# Side-chain swaps in an antibody Fv against a Methanoculleus UPF0033 protein

The target, a UPF0033 domain-containing protein from Methanoculleus: MYADLTADCIGACEAPMLIVKEMFGRLKKGQVLQVETDKPGVVQDVTSWAESQGFSIEEQLKNAGVTTLYIRKTAEWSEEQEKTVQTAEQRR

The starting antibody Fv: VH: EVQLVESGGGLVQPGGSLRLSCAASGFTFSDYTMNWVRQAPGKGLEWVSYIRGPRGRTYYADSVKGRFTISRDNAKNSLYLQMNSLRAEDTAVYYCARNTKLGSGVNGVLKMEYWGQGTLVTVSS VL: DIVMTQSPLSLPVTPGEPASISCRSSQSLLDFDGDNLLDWYLQKPGQSPQLLIYLASNRASGVPDRFSGSGSGTDFTLKISRVEAEDVGVYYCMQNYGRPTFGQGTRLEIK

Predicted complex (target, then binder):
């Protein structure tokens, strides 16, 4: 599947969710982030995060010990927006 | 129709170099992971290398790492294998093969479904 | 690397009879999602390899239903329920759990 950006988390990868969120924030609405990882924990974390935000995992592929996820930015999102919503909910 | 055609095989002396090509047609080449697989005369199959689609990440078998370099030219729909420091044990038919997604729904597995006809490399004094 | 071991290496079969080929891996090929990352290929005489079975038990497109795959973890089997003359060739198992590796091959011949 085509992807606009790729987050590479194969081998040494100390901050996978930080990398994923930074790169996903750079996307325009409707664009796709490819995430590549050899770590089942990263697959679980990315999937859980995407579900919590309501984003689609369009495709998930396995090859030679690597899982590739394709995540579509189906709505406007950024880390800044995520933090703003969380802060507003806390002030209620 | 998917077609893969290898070329560039021949006779070469030990320690020499050779560059193989694989011409691809019938699909969007840049979208697919491409492989080289070899078969020594009268022997079994040995995976050599692959290169992933749009980003070009490469992987190698230990037997060729440091000596062989896989590459692709997406504008020319072509896959390459640069072979340096050749040894007698590198004598083989070299196939290029395209991975294809197999499976249903969003989940899939990439398998070598399409293969070329092969090109023979002979490394001999 | 993961070592793949096939048996038998040579398999003479009378046409119409069943055939069975074993493949064993040096480590489990079962991934976290419960998939066995084991495939079977056939190389007919003078031809390039062709994919038969993927994920241990799924037939690739166009493969006759007389071919079936089974097994899990480290032990896998390819079965041909009734061998036909066109089934002659060398059968390879391959793992894709790590860097791809093939078994030594099983040569199926009509006796």
């Amino acid at each position: 599947m085509y992807a606009d950006l790729t987050a590479d988390c194969i081998g040494a990868c100390e901050a996978p969710m930080l990398i994923v969120k930074e790169m996903f924030g750079r996307l325009k609405k409707g664009q796709v982030l490819q995430v590549e990882t050899d770590k089942p924990g990263v697959v679980q974390d990315v999937t859980s995060w995407a579900e919590s935000q309501g984003f689609s995992i369009e495709e998930q592929l396995k090859n030679a010990g690597v899982t590739t996820l394709y995540i579509r930015k189906t709505a406007e999102w950024s880390e800044e927006q995520e933090k703003t919503v969380q802060t507003a909910e806390q002030r209620r | 129709e998917v077609q893969l055609v290898e070329s560039g095989g021949g006779l070469v002396q030990p320690g020499g170099s050779l560059r193989l090509s694989c011409a691809a047609s019938g699909f969007t080449f840049s979208d697919y992971t491409m492989n080289w697989v070899r078969q020594a005369p009268g022997k079994g199959l040995e995976w050599v290398s692959y290169i992933r689609g749009p980003r070009g990440r490469t992987y190698y078998a230990d037997s060729v790492k440091g000596r062989f370099t896989i590459s692709r030219d997406n504008a020319k729909n072509s896959l390459y294998l640069q072979m340096n420091s050749l040894r007698a044990e590198d004598t083989a038919v070299y196939y290029c093969a395209r991975n294809t997604k197999l499976g249903s729904g969003v989940n899939g597995v990439l398998k070598m479904e399409y293969w070329g006809q092969g090109t023979l490399v002979t490394v001999s004094s | 690397d993961i070592v793949m071991t096939q048996s038998p290496l040579s398999l003479p079969v009378t046409p119409g009879e069943p055939a069975s080929i074993s493949c064993r891996s040096s480590q489990s090929l079962l991934d976290f999602d419960g998939d066995n990352l084991l495939d079977w290929y056939l190389q007919k005489p003078g031809q390039s390899p062709q994919l038969l079975i993927y994920l241990a038990s799924n037939r690739a497109s166009g493969v006759p239903d007389r071919f079936s795959g089974s097994g899990s973890g480290t032990d896998f089997t390819l079965k041909i329920s009734r061998v036909e003359a066109e089934d002659v060739g060398v059968y390879y198992c391959m793992q894709n759990y790590g860097r791809p590796t093939f078994g030594q091959g099983t040569r199926l011949e009509i006796k």

Residues marked VH or VL belong to the antibody, and all others to the target. Numbering is sequential along each chain.

The site centers on the target's strand from Glu58 to Asn63 and the turn at Ala64 and Gly65. At the start, CDR-H3 pairs with the strand's backbone and CDR-L3 meets the turn. CDR-L1 aspartates surround Lys62, while CDR-H2 arginines reach Asp8 and Glu36.

All structures and binding effects here are computed, and none has been tested by experiment.

## VH Val106→Ile + VH Gly108→Lys

VH Val106 rests against Glu58 and pairs its backbone with Gln60, while VH Gly108 pairs with Gln60 and Lys62. What do larger side chains do here?

The variant underperforms the starting design by a wide margin in silico. It has no reliable docked position, so contacts cannot explain the loss or assign it to either swap.

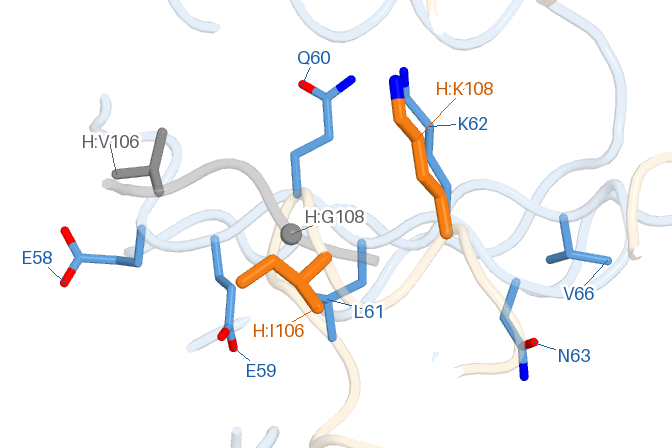
VH Val106→Ile + VH Gly108→Lys overlaid on the earlier pose beside Glu58 to Asn63, with old side chains gray, new ones orange and target residues blue. These views use one predicted model apiece and draw its polar contacts as dashes; the text follows the consensus of the predictions, so the two can differ.

## VH Val106→Ile + VL Asn96→Asp + VL Gly98→Thr

VH Val106 lies against Glu58, VL Asn96 hydrogen-bonds to Asn63 and the turn's backbone, and VL Gly98 grazes the turn. How does changing all three fare?

Predicted binding is improved, and this becomes the best design so far. VH Ile106 keeps the valine's contacts, and VL Thr98 stays peripheral. VL Asp96 retains backbone bonds to Ala64 and Gly65 but releases Asn63, which now bonds to VH Asn99 and the VH Leu110 backbone. VL Phe32 leaves Gln44. The rearrangement around Asn63 may help, though no swap is isolated.

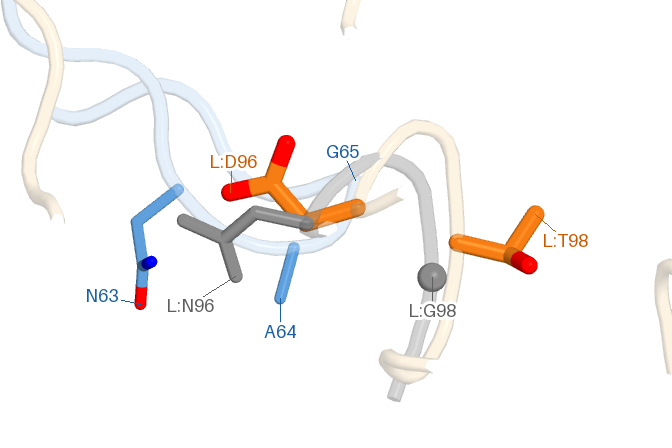
VL Asn96→Asp + VL Gly98→Thr beside Asn63, Ala64 and Gly65.

## VH Leu110→Ile + VL Asp31→Phe

VH Leu110 nestles against Leu61 and Asn63 and bonds to the Lys62 backbone, while VL Asp31 forms a salt bridge with Lys62. What follows from an isomer at one and a ring at the other?

The calculation strongly disfavors the pair and finds no dependable binding mode. Phenylalanine cannot replace the salt bridge, and isoleucine's branch near the backbone could disturb strand pairing, but both explanations are conjecture.

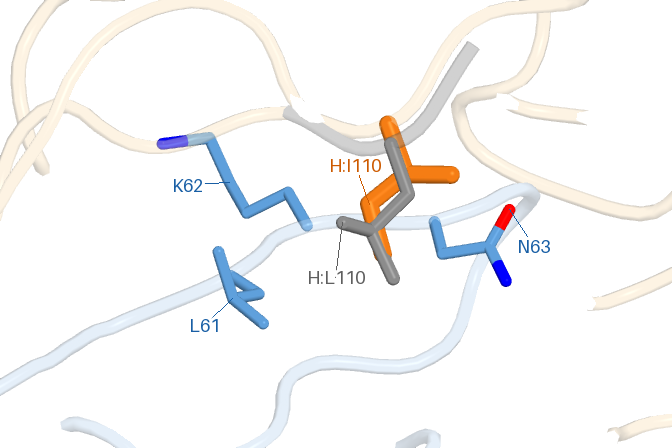
VH Leu110→Ile beside Leu61, Lys62 and Asn63.

## VL Phe32→Lys + VL Asp96→Lys + VL Tyr97→Asn

VL Phe32 covers Pro40 and Val43, and VL Asp96 and VL Tyr97 hold the turn through their backbones. How does a more positive light chain behave?

It is predicted to bind far more weakly, and its placement is uncertain. The lysines remove an aromatic contact and add positive charge near Lys62, either of which could be costly.

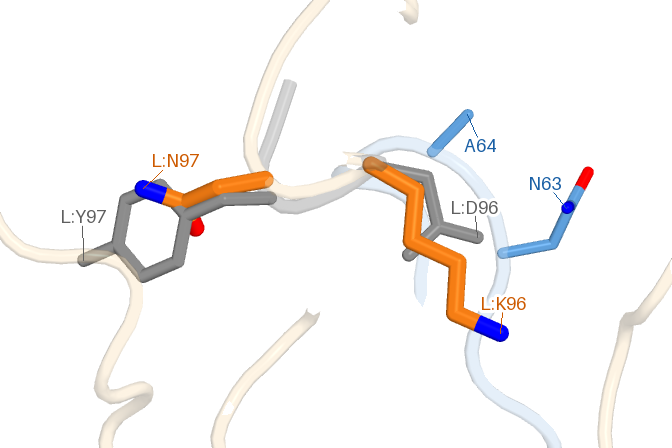
VL Asp96→Lys + VL Tyr97→Asn overlaid on the earlier pose near Asn63 and Ala64.

## VH Gly108→Trp + VL Asp96→Ser

VH Gly108 bonds to the strand's backbone, and VL Asp96 to the turn's. What happens when one grows and the other shrinks?

Predicted binding is sharply reduced, with no trustworthy complex to inspect. Tryptophan might crowd the strand, or serine might support CDR-L3 less well than aspartate.

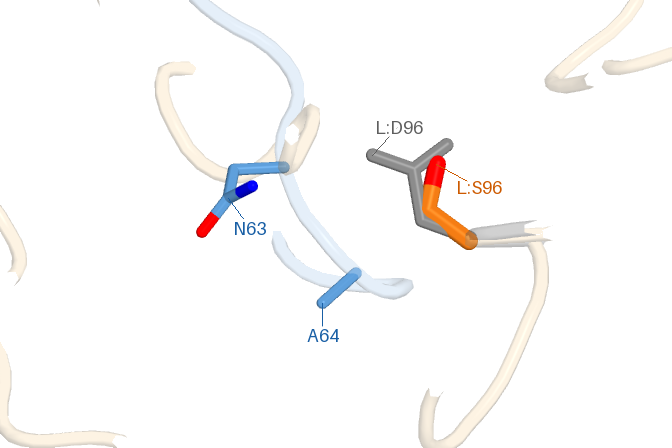
VL Asp96→Ser overlaid on the earlier pose near Asn63 and Ala64.

## VH Gly108→Lys + VL Tyr97→Leu

VH Gly108 pairs with Gln60 and Lys62, and VL Tyr97 with Gly65, all through backbone atoms. Do their side chains matter?

This variant outperforms the best design so far in silico and replaces it. VH Lys108 keeps the backbone bonds and adds contact with Leu61, plausibly through its long hydrocarbon stem. VL Leu97 only skims the turn, and VL Phe32 gains contact with Lys62. The design now includes both swaps of the first variant, so their effect appears to depend on the accompanying CDR-L3 residues.

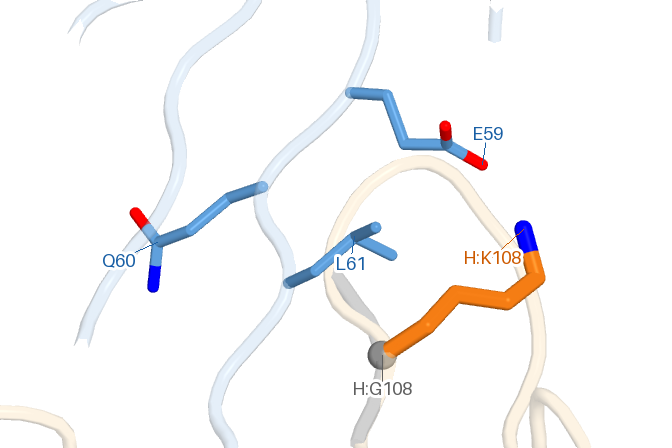
VH Gly108→Lys beside Glu59, Gln60 and Leu61.

## VL Leu97→Val + VL Thr98→Gly

Both residues make only glancing contact with Ala64 and Gly65. What comes of trimming them?

The variant is heavily disfavored by the calculation, and no convincing pose emerges. Such light contacts do not explain the loss. These residues may instead help shape CDR-L3.

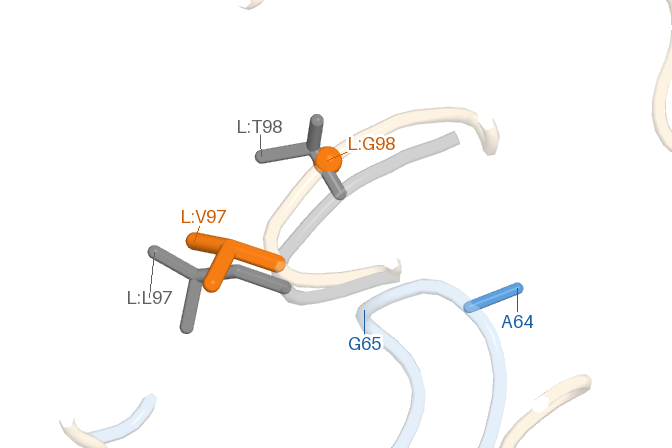
VL Leu97→Val + VL Thr98→Gly overlaid on the earlier pose near Ala64 and Gly65.

## VH Ile106→Leu + VL Asp31→Glu

VH Ile106 leans on Glu58 and bonds to the Gln60 backbone, while VL Asp31 pairs with the charge of Lys62. How do two conservative swaps compare?

Predicted binding falls steeply. VH Leu106 keeps the backbone bond but loses Glu58. VL Glu31 keeps the salt bridge, yet VL Phe32 loses Val43 and Lys62, and VL Asp33 loses a hydrogen bond to Gln60. The longer acid may displace CDR-L1, or leucine may fit the strand less well.

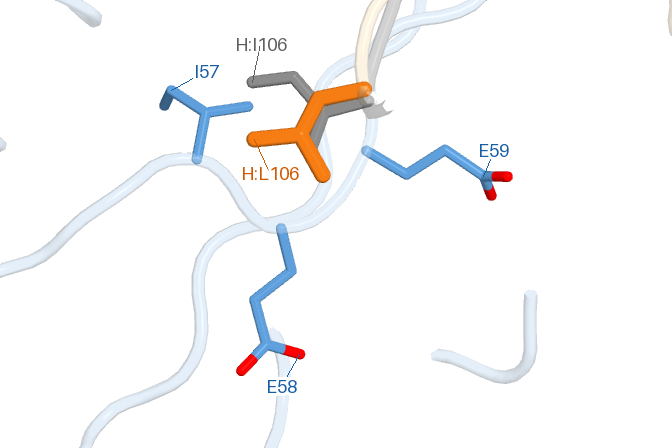
VH Ile106→Leu beside Ile57, Glu58 and Glu59.

## VH Lys101→Arg + VL Phe32→Leu

VH Lys101 forms a salt bridge with Glu59 and lies along Leu61, while VL Phe32 touches Pro40, Val43 and Lys62. What is the effect of another base and a smaller hydrophobe?

The variant underperforms in silico. VH Arg101 reproduces the lysine's contacts, but VL Leu32 reaches only Pro40. Losing the ring's broad surface is the likelier cause.

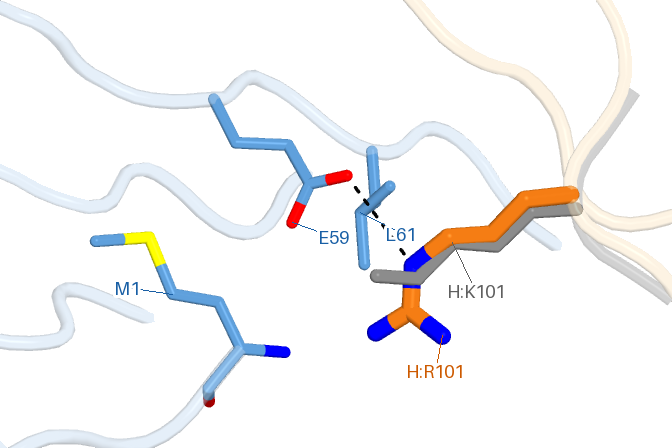
VH Lys101→Arg beside Met1, Glu59 and Leu61.

## VH Arg55→Gly + VH Ile106→Gly

VH Arg55 hydrogen-bonds to Thr6 and the Ala3 backbone, and VH Ile106 holds the strand at Glu58 and Gln60. What if both side chains go?

Much weaker binding is predicted. VH Gly55 makes no lasting contact, VH Gly106 loses the backbone bond and merely brushes the strand, and VL Phe32 leaves Lys62. Lost contact and greater loop flexibility could both contribute.

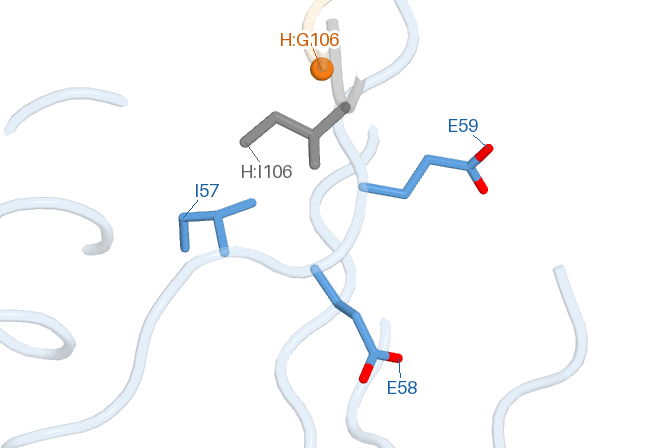
VH Ile106→Gly beside Ile57, Glu58 and Glu59.

## VH Tyr59→His + VL Thr98→Arg

VH Tyr59 has no persistent target contact, and VL Thr98 just reaches the turn. Does changing them register?

Predicted binding is essentially unchanged, and neither swap is kept. VH His59 and VL Arg98 engage the target as little as their predecessors, which probably explains the tolerance.

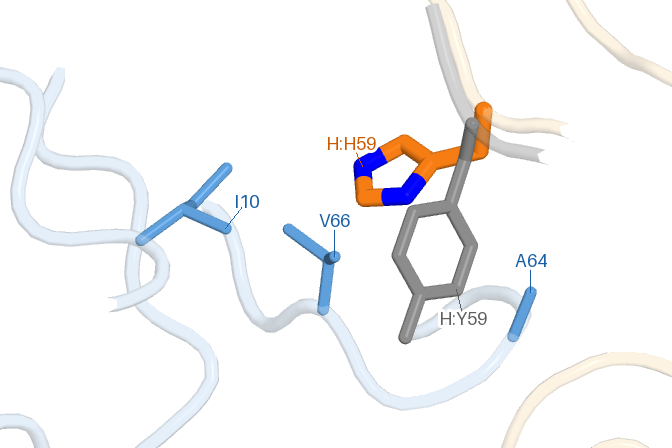
VH Tyr59→His near Ile10, Ala64 and Val66.

## VH Lys101→Arg + VH Asn107→Ile

VH Lys101 contacts Glu59 and Leu61, while VH Asn107 only brushes Gln60. What does arginine do alongside a new hydrophobe?

The calculation rates the variant about level with the best design so far, which stays. VH Arg101 preserves its contacts, and VH Ile107 settles against Gln60 and Lys62. VH Ile106 shifts from Glu58 to Glu59, and VL Phe32 loses Val43 and Lys62. Gains and losses may cancel.

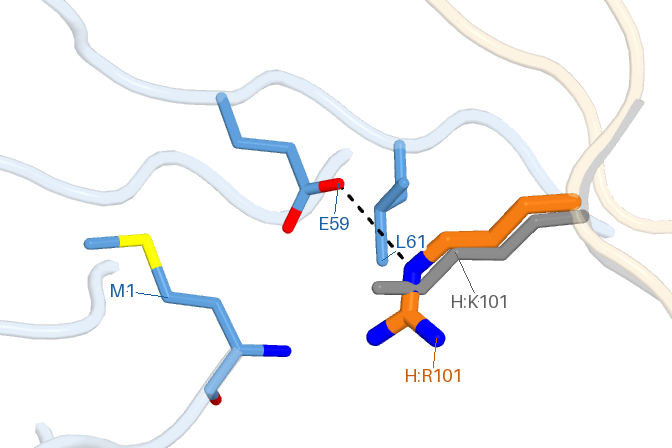
VH Lys101→Arg with Met1, Glu59 and Leu61.

## VH Leu110→Met + VL Asp96→Glu

VH Leu110 touches Asn63 and bonds to the Lys62 backbone, while VL Asp96 bonds to the backbones of Ala64 and Gly65. What does extra reach bring?

The variant underperforms badly in silico. VH Met110 adds contact with Leu61, and VL Glu96 bonds to Asn63, but the backbone-to-backbone bond with Ala64 disappears. VH Val109 and VL Phe32 also lose Lys62. Longer side chains may push the loops out of position even while making contacts of their own.

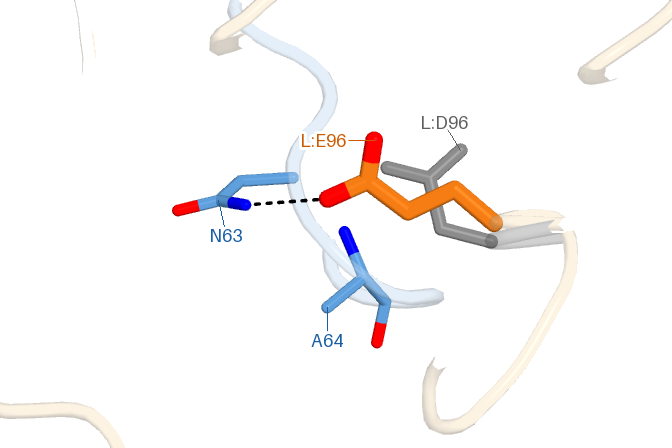
VL Asp96→Glu beside Asn63 and Ala64.

## VL Phe32→Trp + VL Asp96→Gln

VL Phe32 lies on Pro40, Val43 and Lys62, and VL Asp96 grips the turn's backbone. How do a bigger ring and a neutral amide fare?

Predicted binding is greatly reduced. VL Trp32 keeps Pro40 and Val43 and trades Lys62 for Gln44. VL Gln96 loses the backbone bonds and only skims Lys62 to Gly65. Release of the turn is the more evident suspect, although tryptophan may share the blame.

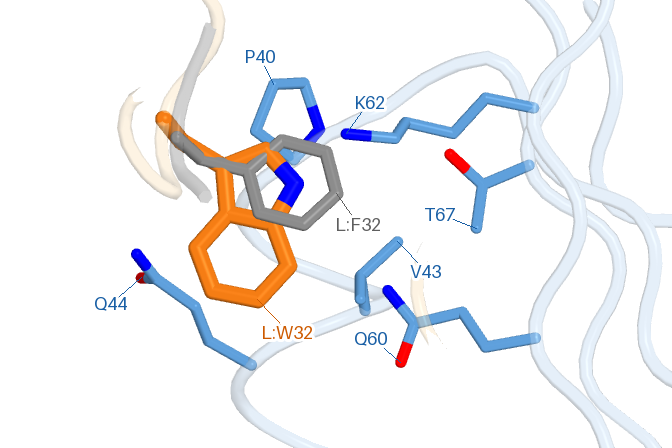
VL Phe32→Trp among Pro40, Val43, Gln44 and Lys62.

## VH Pro54→Ser + VH Asn107→Ile

VH Pro54 makes no consistent contact, and VH Asn107 grazes Gln60. What happens when they change together?

The variant is predicted to bind more tightly and becomes the best design so far. VH Ile107 lies against Gln60 and Lys62, probably covering their hydrocarbon stems, while VH Ser54 lightly meets Gln34. VH Ile106 moves from Glu58 to Glu59, VL Phe32 leaves Lys62, and VL Asp33 loses its bond to Gln60. VH Ile107 gave no net gain beside VH Arg101, so either serine helps or arginine masked a benefit.

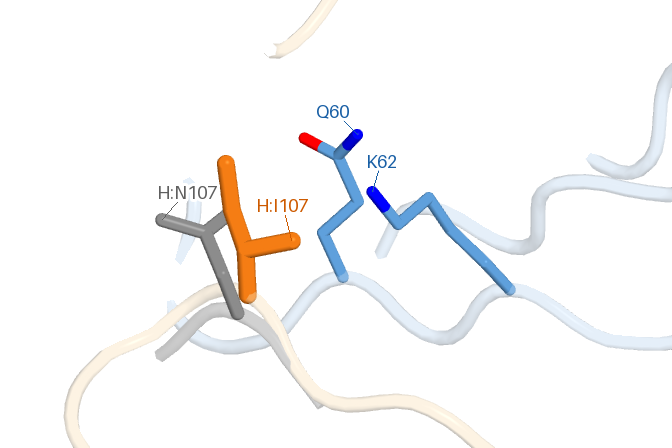
VH Asn107→Ile beside Gln60 and Lys62.

## VH Ile107→Leu + VL Pro100→Ile

VH Ile107 covers Gln60 and Lys62, and VL Pro100 sits against Ala64. Are other hydrophobes equivalent?

The calculation disfavors them. VH Leu107 touches the same residues, but VL Ile100 hardly reaches Ala64, which gains contact with VL Asp96. Proline's ring may brace CDR-L3, though the leucine could also carry a cost.

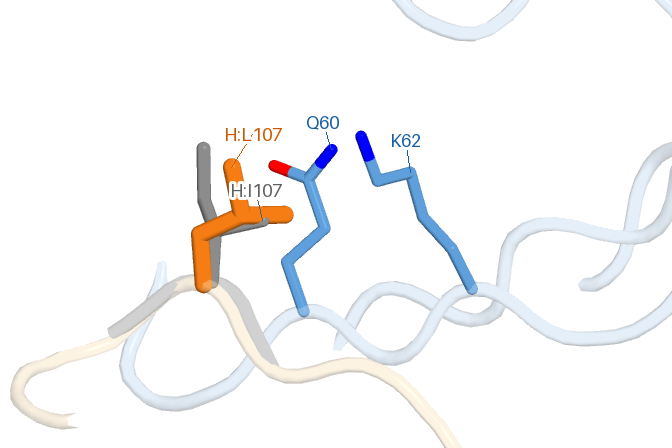
VH Ile107→Leu beside Gln60 and Lys62.

## VH Ile106→Val + VH Lys108→Gly

Both residues pair with the strand's backbone. VH Ile106 now also touches Ile57 and Glu59, and VH Lys108 forms a salt bridge with Glu59. What does restoring the starting residues do?

Predicted binding drops drastically, and the docking becomes unreliable. Losing those side-chain contacts may be responsible. The starting design docked with valine and glycine here, so the need for the larger residues seems to depend on the other swaps.

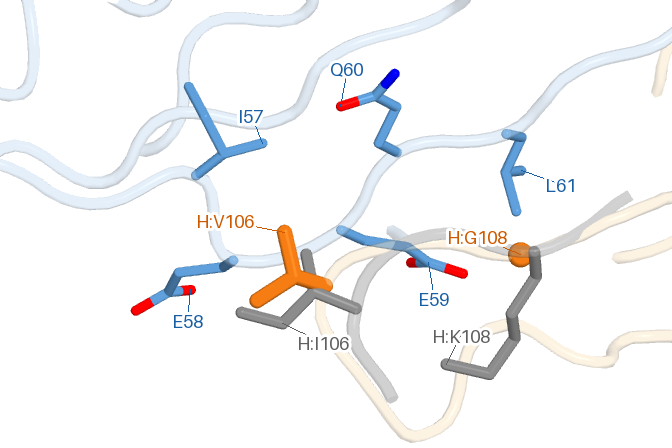
VH Ile106→Val + VH Lys108→Gly overlaid on the earlier pose beside Ile57 to Leu61.

## VH Ile107→Leu + VL Leu97→Tyr

VH Ile107 rests on Gln60 and Lys62, and VL Leu97 now bonds to the Gly65 backbone. How does leucine fare with the original tyrosine back?

The variant is predicted to bind more weakly. Both positions keep their contacts, and VH Ile106 slips from Glu59 to Glu58, which explains little. Both variants with VH Leu107 underperform, hinting that isoleucine's shape suits this position, though neither isolates it.

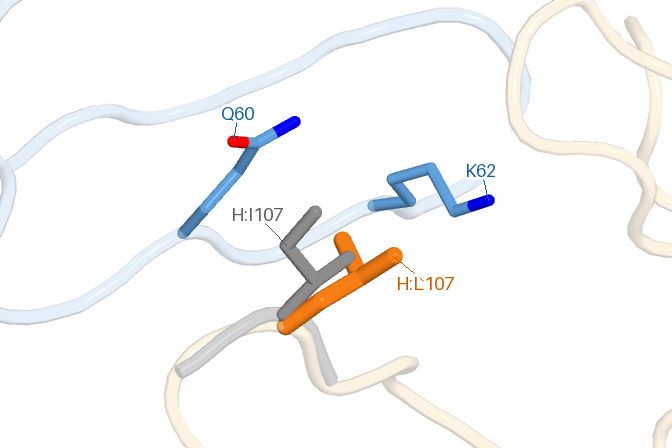
VH Ile107→Leu with Gln60 and Lys62.

## The resulting design

The overall best carries VH Pro54→Ser + VH Val106→Ile + VH Asn107→Ile + VH Gly108→Lys + VL Asn96→Asp + VL Tyr97→Leu + VL Gly98→Thr. It far outperforms the starting design in silico, and its interface is modeled with confidence.

Its sequence: VH: EVQLVESGGGLVQPGGSLRLSCAASGFTFSDYTMNWVRQAPGKGLEWVSYIRGSRGRTYYADSVKGRFTISRDNAKNSLYLQMNSLRAEDTAVYYCARNTKLGSGIIKVLKMEYWGQGTLVTVSS VL: DIVMTQSPLSLPVTPGEPASISCRSSQSLLDFDGDNLLDWYLQKPGQSPQLLIYLASNRASGVPDRFSGSGSGTDFTLKISRVEAEDVGVYYCMQDLTRPTFGQGTRLEIK

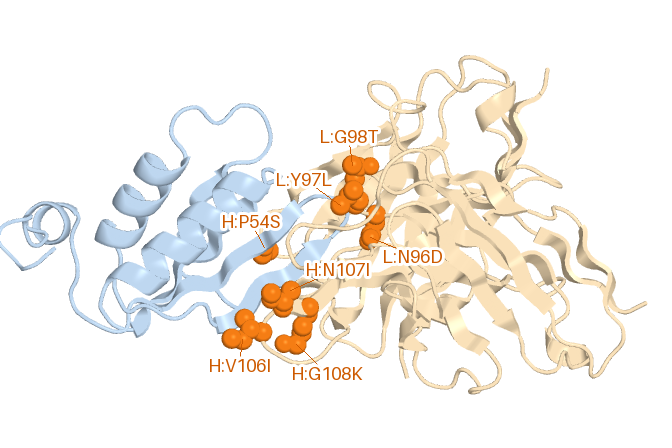
The whole final complex, with the target pale blue, the binder pale orange and side chains that differ from the start as orange spheres.

## What does this target want from a binder?

The predictions favor a CDR-H3 that pairs with the backbone of Gln60 and Lys62 through VH 106, 108 and 110, and covers the strand with hydrocarbon. Isoleucine at VH 106 and 107 and leucine at VH 110 supply that cover, while lysines at VH 101 and 108 meet Glu59.

Around Lys62, the favored designs keep aspartates at VL 31, 33 and 35, with phenylalanine at VL 32 facing the nearby helix. At the turn, they use a short aspartate at VL 96 and leucine at VL 97 for backbone bonds, with VL Pro100 and VH Tyr50 against Ala64. VH Arg52, Arg55 and Arg57 complement Glu36 and Asp8, although only VH Arg55 was varied.

The calculations argue against longer side chains at VL 96, replacing VL Asp31 or VL Phe32, and stripping side chains from CDR-H3. Even isomer swaps and lightly touching CDR-L3 residues deserve caution. Because every variant combines swaps, these preferences apply most safely as a set.